# Editing a minibinder against a HAD family phosphatase

The target is a HAD family phosphatase from Pseudomonadota.

Target sequence: MLSLSRPRAVIFDMDGLLLDSERVALRFFEQASRELGTPWSAEVGLSLVGLNSKDANLLILKAFGEDFPLEAHRQRFGELYEAAIVAGDIPLKPYVRELLDYLVAADIPRGVATSTRRTRAEAKLARVHLLPYFGALTCGDEVVRGKPAPDIYELAARRIGVEPRDCLALEDSNAGVRAAVSASMPVVMVPDLLRPEADIRRYGVPVVDSLKDVLIALM

Starting binder: EEEEELRREIAELILEISESDDRSGSGGEDDEEFYSEQVKRFLKLEKILDSAGEDEELHKFRRLFFKVVRKNRGLRQEFLKFWNKA

Modelled complex:
Amino acid sequence: MLSLSRPRAVIFDMDGLLLDSERVALRFFEQASRELGTPWSAEVGLSLVGLNSKDANLLILKAFGEDFPLEAHRQRFGELYEAAIVAGDIPLKPYVRELLDYLVAADIPRGVATSTRRTRAEAKLARVHLLPYFGALTCGDEVVRGKPAPDIYELAARRIGVEPRDCLALEDSNAGVRAAVSASMPVVMVPDLLRPEADIRRYGVPVVDSLKDVLIALM
Amino acid sequence: EEEEELRREIAELILEISESDDRSGSGGEDDEEFYSEQVKRFLKLEKILDSAGEDEELHKFRRLFFKVVRKNRGLRQEFLKFWNKA
Repeated sequence: MLSLSRPRAVIFDMDGLLLDSERVALRFFEQASRELGTPWSAEVGLSLVGLNSKDANLLILKAFGEDFPLEAHRQRFGELYEAAIVAGDIPLKPYVRELLDYLVAADIPRGVATSTRRTRAEAKLARVHLLPYFGALTCGDEVVRGKPAPDIYELAARRIGVEPRDCLALEDSNAGVRAAVSASMPVVMVPDLLRPEADIRRYGVPVVDSLKDVLIALM
Repeated sequence: EEEEELRREIAELILEISESDDRSGSGGEDDEEFYSEQVKRFLKLEKILDSAGEDEELHKFRRLFFKVVRKNRGLRQEFLKFWNKA
């Protein structure tokens, strides 16, 4: 039973919150392994979620051996993922359009704060017809420090013209929630593949199952 | 022809729920039944527009409906009952 003060703006994470892109990525990691004839497991795939490239590579090598062709695997994954973006094959998360339409009807400005670089973020949002909903995009290549540092949420608030404390961030990831908290921005976590870690609960951050719960709370 | 009928049904629904603001005052079970029917009509028309690929019309319809929901507590409460059940 989520209770929210009415925000002056809502700042959305993209991957795992607007777009069901993490499950798509897991399928393509597995497919890249099948095509290259390398070992793979769903358990290892899930363990990579939320890791940077360096830590992901170390985990893959630990799991499958130092002979694992990291560069070839990443290249093939990238090709599959890019083709899915071009084809518009990355599904929306549930209730995204309903929530966005409500925010438009309520005259609450919307922005995006994503770790994805701008060109890719624009392409993803355009292909699923979400780009016009957002007055400002703030992307990973536009900040020096990525999530969990607050930089991206601080910049997003500046671009939308609303103080961080008067915004509401919507996030699926532990790092994203920490970034919003560090920016003094109220945040609701809508977990995707990873569960909330202990510090998320201690911050008093609401955790809900879907954007439906957020929409209900804002009505 | 089917598009004309669909647009007429949408316009009628929006008009009826907008006029229902003037009916608020009793707040009884009859009001709940009326709003429940309007929510059912909204959900049906939303699904038809979605299935027909009428994305721009769907978003316009949804926005108009939500503007009334924000102003009409009775309609809002009935809408939320349907969403909580789903």

Every structure and binding outcome described here is computed rather than measured.

## R63H

Problem: In the starting binder, our first baseline, R63 on helix 3 lies against target D101 and V104, forming a salt bridge with D101. Should R63H be considered a gain-of-binding mutant?

Solution: No, it is predicted to lose binding. Histidine touches target V104 and A105 but gives up D101, which probably explains the loss.

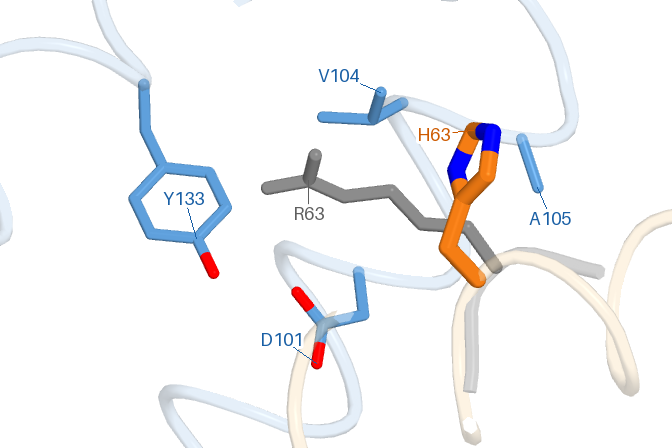
R63H near target D101, V104 and A105, with the old side chain gray, the new one orange and target residues blue. Each close-up shows one of several predicted models, with close polar atoms joined by dashes; only those that persist from model to model count as bonds in the text.

## R63I

Problem: Isoleucine now replaces the same arginine, beside target D101 and V104. Is binding preserved in the R63I mutant?

Solution: Preserved and greatly improved, by prediction, so R63I joins the baseline. Isoleucine nestles against target D101, V104 and A105. Its nonpolar fit seems to outweigh the missing salt bridge, as the more polar histidine's does not.

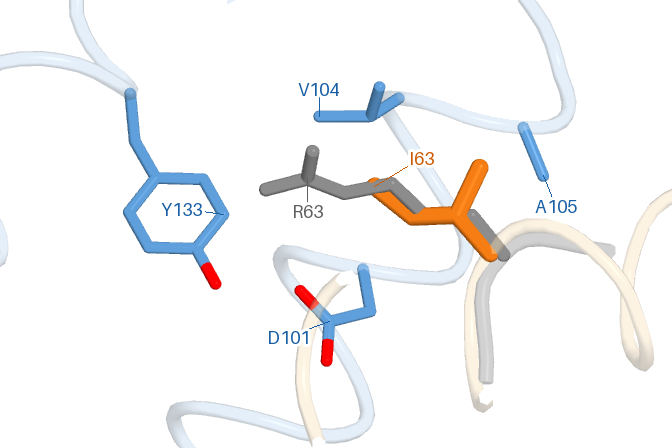
R63I with target D101, V104 and A105.

## R62T

Problem: R62, on binder helix 3, forms salt bridges with target E98 and D101. Were the binder to carry R62T, how would it fare?

Solution: Likely far worse than the baseline. Threonine reaches only target D101. Binder F66 picks up target E98, but this apparently cannot replace the lost charge pairing.

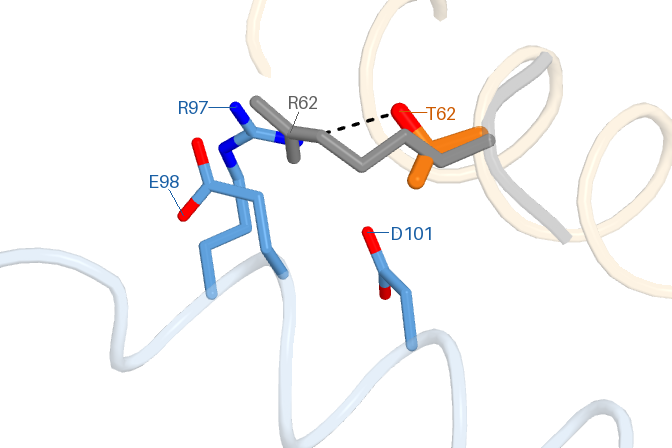
R62T with target R97, E98 and D101.

## F66H

Problem: F66, also on binder helix 3, rests against target D101, Y102 and M219. Is F66H tolerated without loss of affinity?

Solution: No, predicted affinity falls sharply. Histidine keeps only target Y102, suggesting that a smaller, more polar ring fills this space poorly.

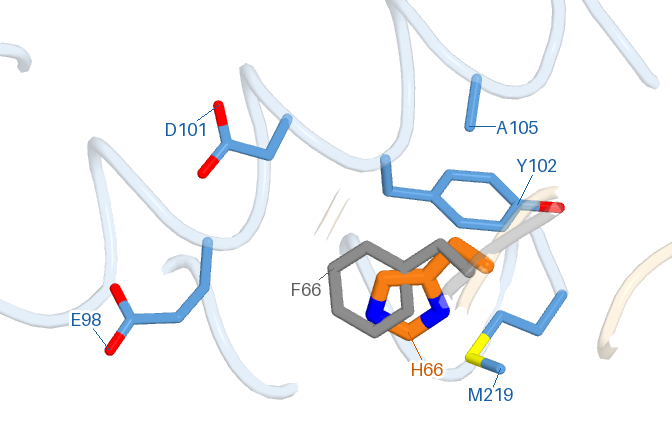
F66H with target D101, Y102 and M219.

## W83D

Problem: W83, on binder helix 4, covers target Y95, E98, K212 and L215, with a backbone hydrogen bond to K212. Is W83D likely to make the binder stickier?

Solution: No, it is predicted to be less sticky. Aspartate only grazes target K212, and is probably too short and polar to replace the ring's packing.

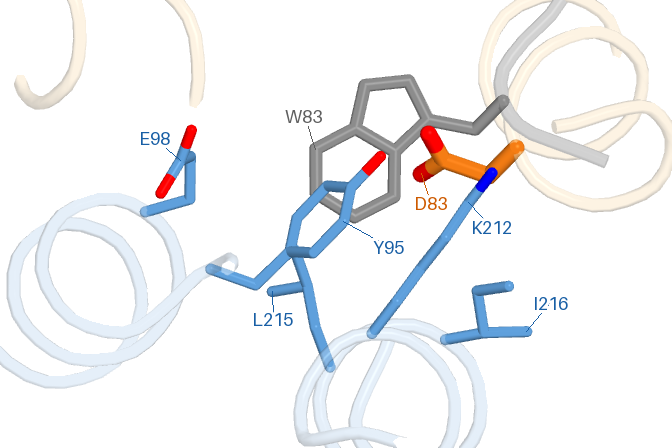
W83D with target Y95, E98, K212 and L215.

## R62K

Problem: Lysine keeps the positive charge with which binder R62 pairs with target E98 and D101. Should R62K be considered a gain-of-binding mutant?

Solution: No, modelled binding is much weaker. The mutant cannot be placed reliably on the target, so its contacts are unknown. Arginine's broad, forked tip may engage both acids in a way lysine cannot.

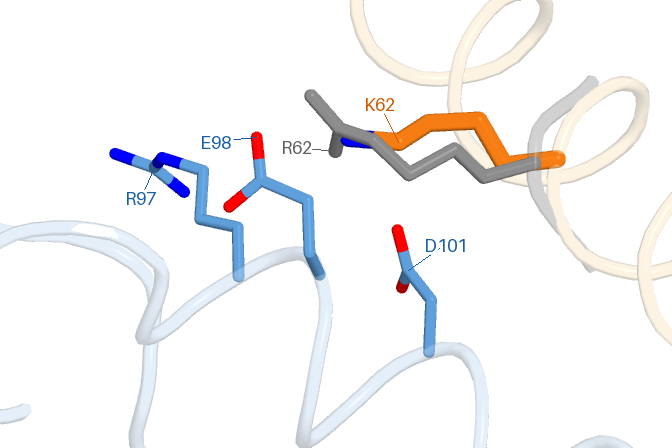
R62K with target R97, E98 and D101.

## L80V

Problem: L80, on binder helix 4, leans on target I216 and M219. Is binding preserved in the L80V mutant?

Solution: Yes, predicted binding is essentially preserved, and the baseline keeps leucine. The shorter valine holds target I216 but loses M219, a contact that seems dispensable at this position.

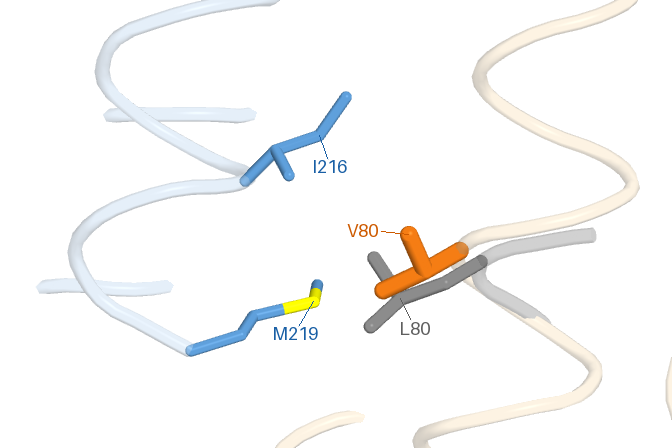
L80V with target I216 and M219.

## A86V

Problem: A86, at the binder's tail, only brushes target K212. How would a binder carrying A86V fare?

Solution: Likely on par with the baseline, so alanine stays. Valine skims target Y95 and K212, presumably too lightly to matter.

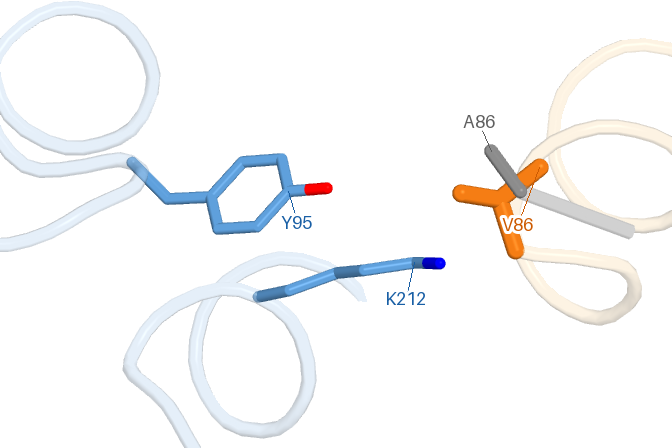
A86V with target Y95 and K212.

## H59S

Problem: H59, on binder helix 3, hydrogen-bonds to target D101 and Y133 and presses against Y133. Is H59S tolerated without loss of affinity?

Solution: Yes, and computed affinity even improves, so H59S joins R63I in the baseline. Serine keeps both hydrogen bonds without the ring's packing. A compact hydroxyl may fit more easily, though the contacts alone do not explain the gain.

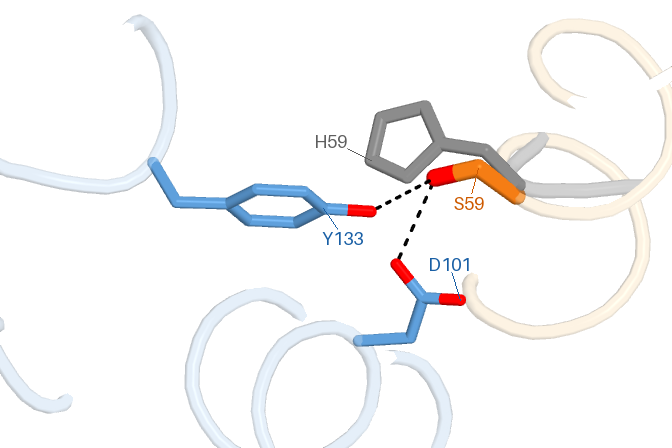
H59S with target D101 and Y133.

## R62N

Problem: Neutral asparagine replaces binder R62, the partner of target E98 and D101. Is R62N likely to make the binder stickier?

Solution: No, it is expected to be less sticky. Asparagine touches and hydrogen-bonds to target D101, but both salt bridges vanish. Target R97 gains a salt bridge with binder D55 and contact with binder L58, apparently too little compensation.

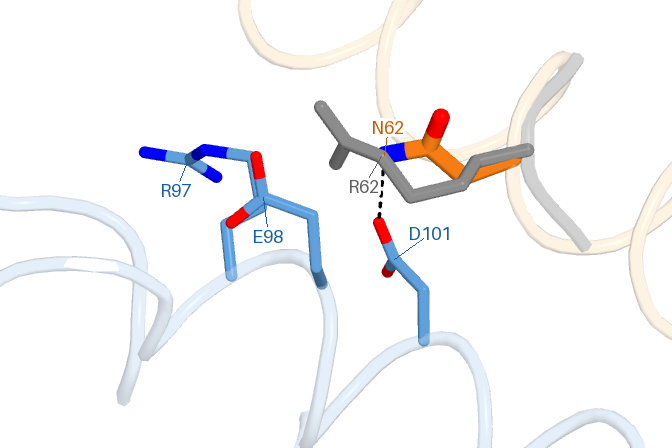
R62N with target R97, E98 and D101.

## F66D

Problem: Aspartate replaces the binder's F66 ring, which contacts target D101, Y102 and M219. Should F66D be considered a gain-of-binding mutant?

Solution: No, a large loss of binding is predicted. No trustworthy bound arrangement emerges. Plausibly, the edit removes nonpolar packing while bringing a negative charge near target E98 and D101.

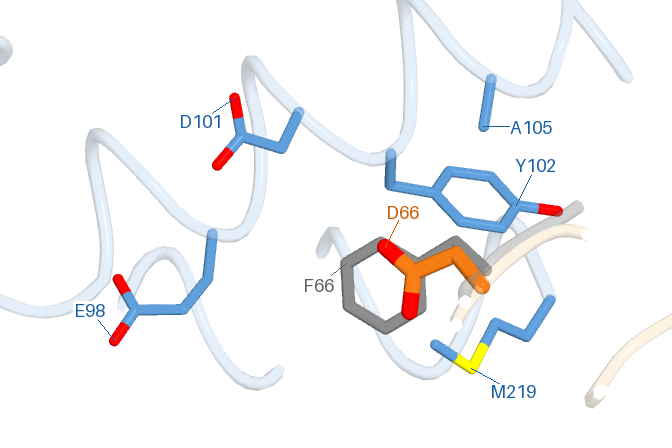
F66D laid onto the baseline's pose, with target E98, D101, Y102 and M219.

## A86D

Problem: This edit puts an acid at binder A86, in glancing contact with target K212. Is binding preserved in the A86D mutant?

Solution: Yes, modelled binding is essentially preserved, and the baseline stands. Aspartate still only brushes target K212, forming no salt bridge despite the opposite charges.

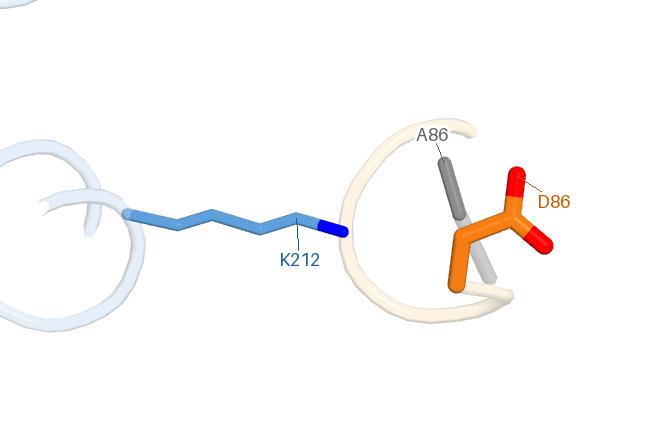
A86D with target K212.

## D55Q

Problem: D55, on binder helix 3, has no lasting contact with the target. Were the binder to carry D55Q, how would it fare?

Solution: Likely level with the baseline, so the edit is dropped. Glutamine just reaches target R97, probably too faintly to contribute.

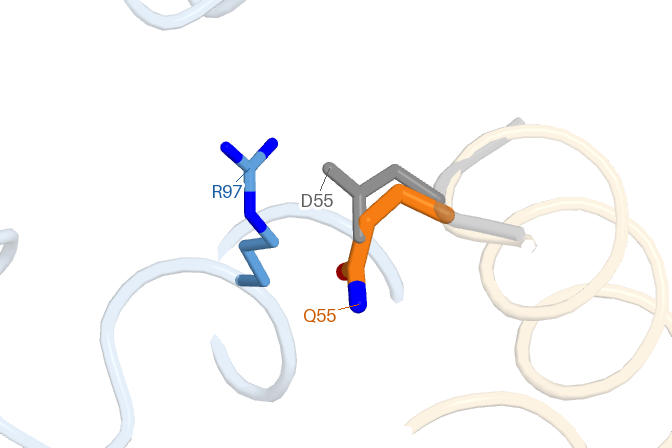
D55Q with target R97.

## D55W

Problem: Bulky tryptophan now replaces the binder's unengaged D55. Is D55W tolerated without loss of affinity?

Solution: Yes, with predicted affinity about unchanged, and the baseline keeps aspartate. Tryptophan settles against target H129, and binder V69 meets target M219. Why these added contacts bring no gain is unclear.

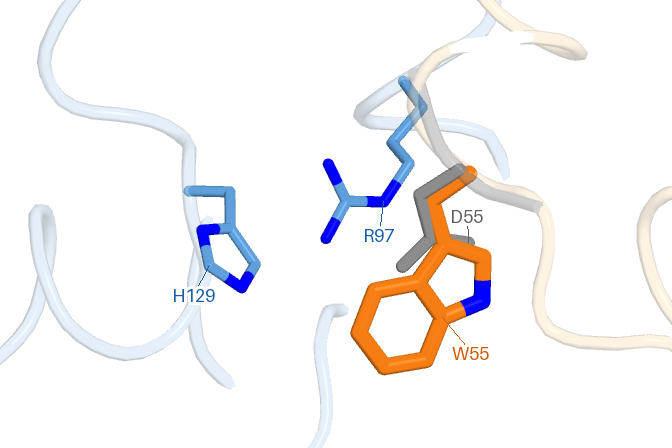
D55W with target R97 and H129.

## N84G

Problem: N84, on binder helix 4, makes only faint contact with target I216. Is N84G likely to make the binder stickier?

Solution: No, binding is expected to stay about the same, so asparagine remains. Glycine also grazes target I216, suggesting that this side chain contributes little.

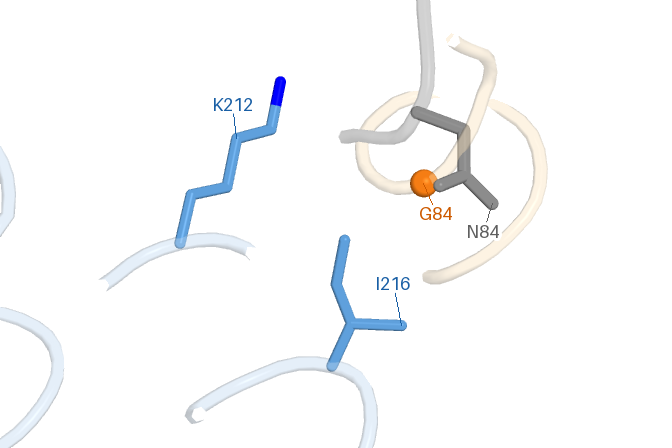
N84G with target K212 and I216.

## W83L

Problem: In the current baseline, binder W83 spans target Y95, E98, K212, L215 and I216, with a backbone hydrogen bond to K212. Should W83L be considered a gain-of-binding mutant?

Solution: Yes, it is predicted to gain binding and becomes the baseline. Leucine keeps the backbone bond and fits against target L215, I216 and M219, while binder F66 gains target E98. Taken with W83D, this suggests that nonpolar fit matters more here than sheer size.

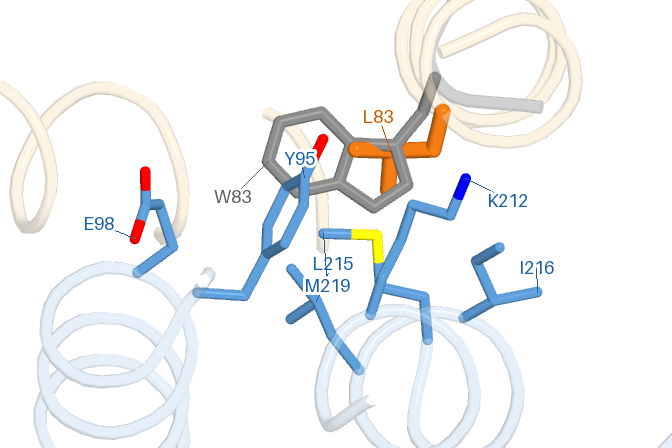
W83L with target Y95, E98, K212, L215, I216 and M219.

## R63I, H59S and W83L together

The best design carries these three edits and is predicted to bind far better than the starting binder, with a confidently modelled interface.

Final binder: EEEEELRREIAELILEISESDDRSGSGGEDDEEFYSEQVKRFLKLEKILDSAGEDEELSKFRILFFKVVRKNRGLRQEFLKFLNKA

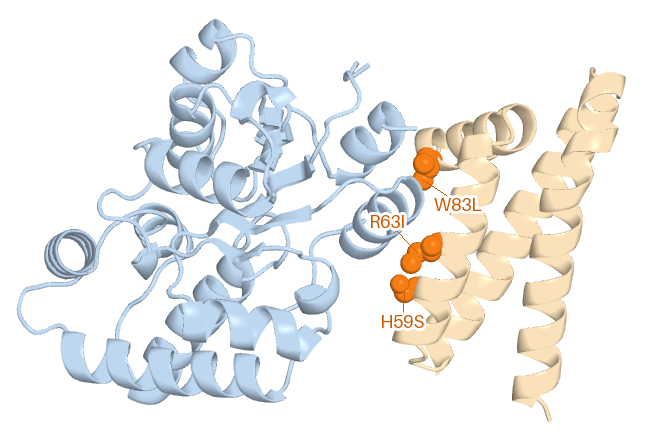
The final complex, with the target pale blue, the binder pale orange and the H59S, R63I and W83L side chains as orange spheres.

## What this target wants

On binder helix 3, the predictions favor arginine at 62 to pair with target E98 and D101, and a small hydrogen-bonding serine at 59 for target D101 and Y133. Beside these they favor nonpolar side chains: isoleucine at 63 against target V104 and A105, and phenylalanine at 66 against target Y102 and M219.

On binder helix 4, they favor leucine at 83 for the target's hydrophobic L215, I216 and M219, supported by leucine or valine at 80. The edits tried at binder positions 55, 84 and 86 make little predicted difference.

The predictions argue against histidine at binder position 63, histidine or aspartate at 66, aspartate at 83, and replacing R62, even with lysine.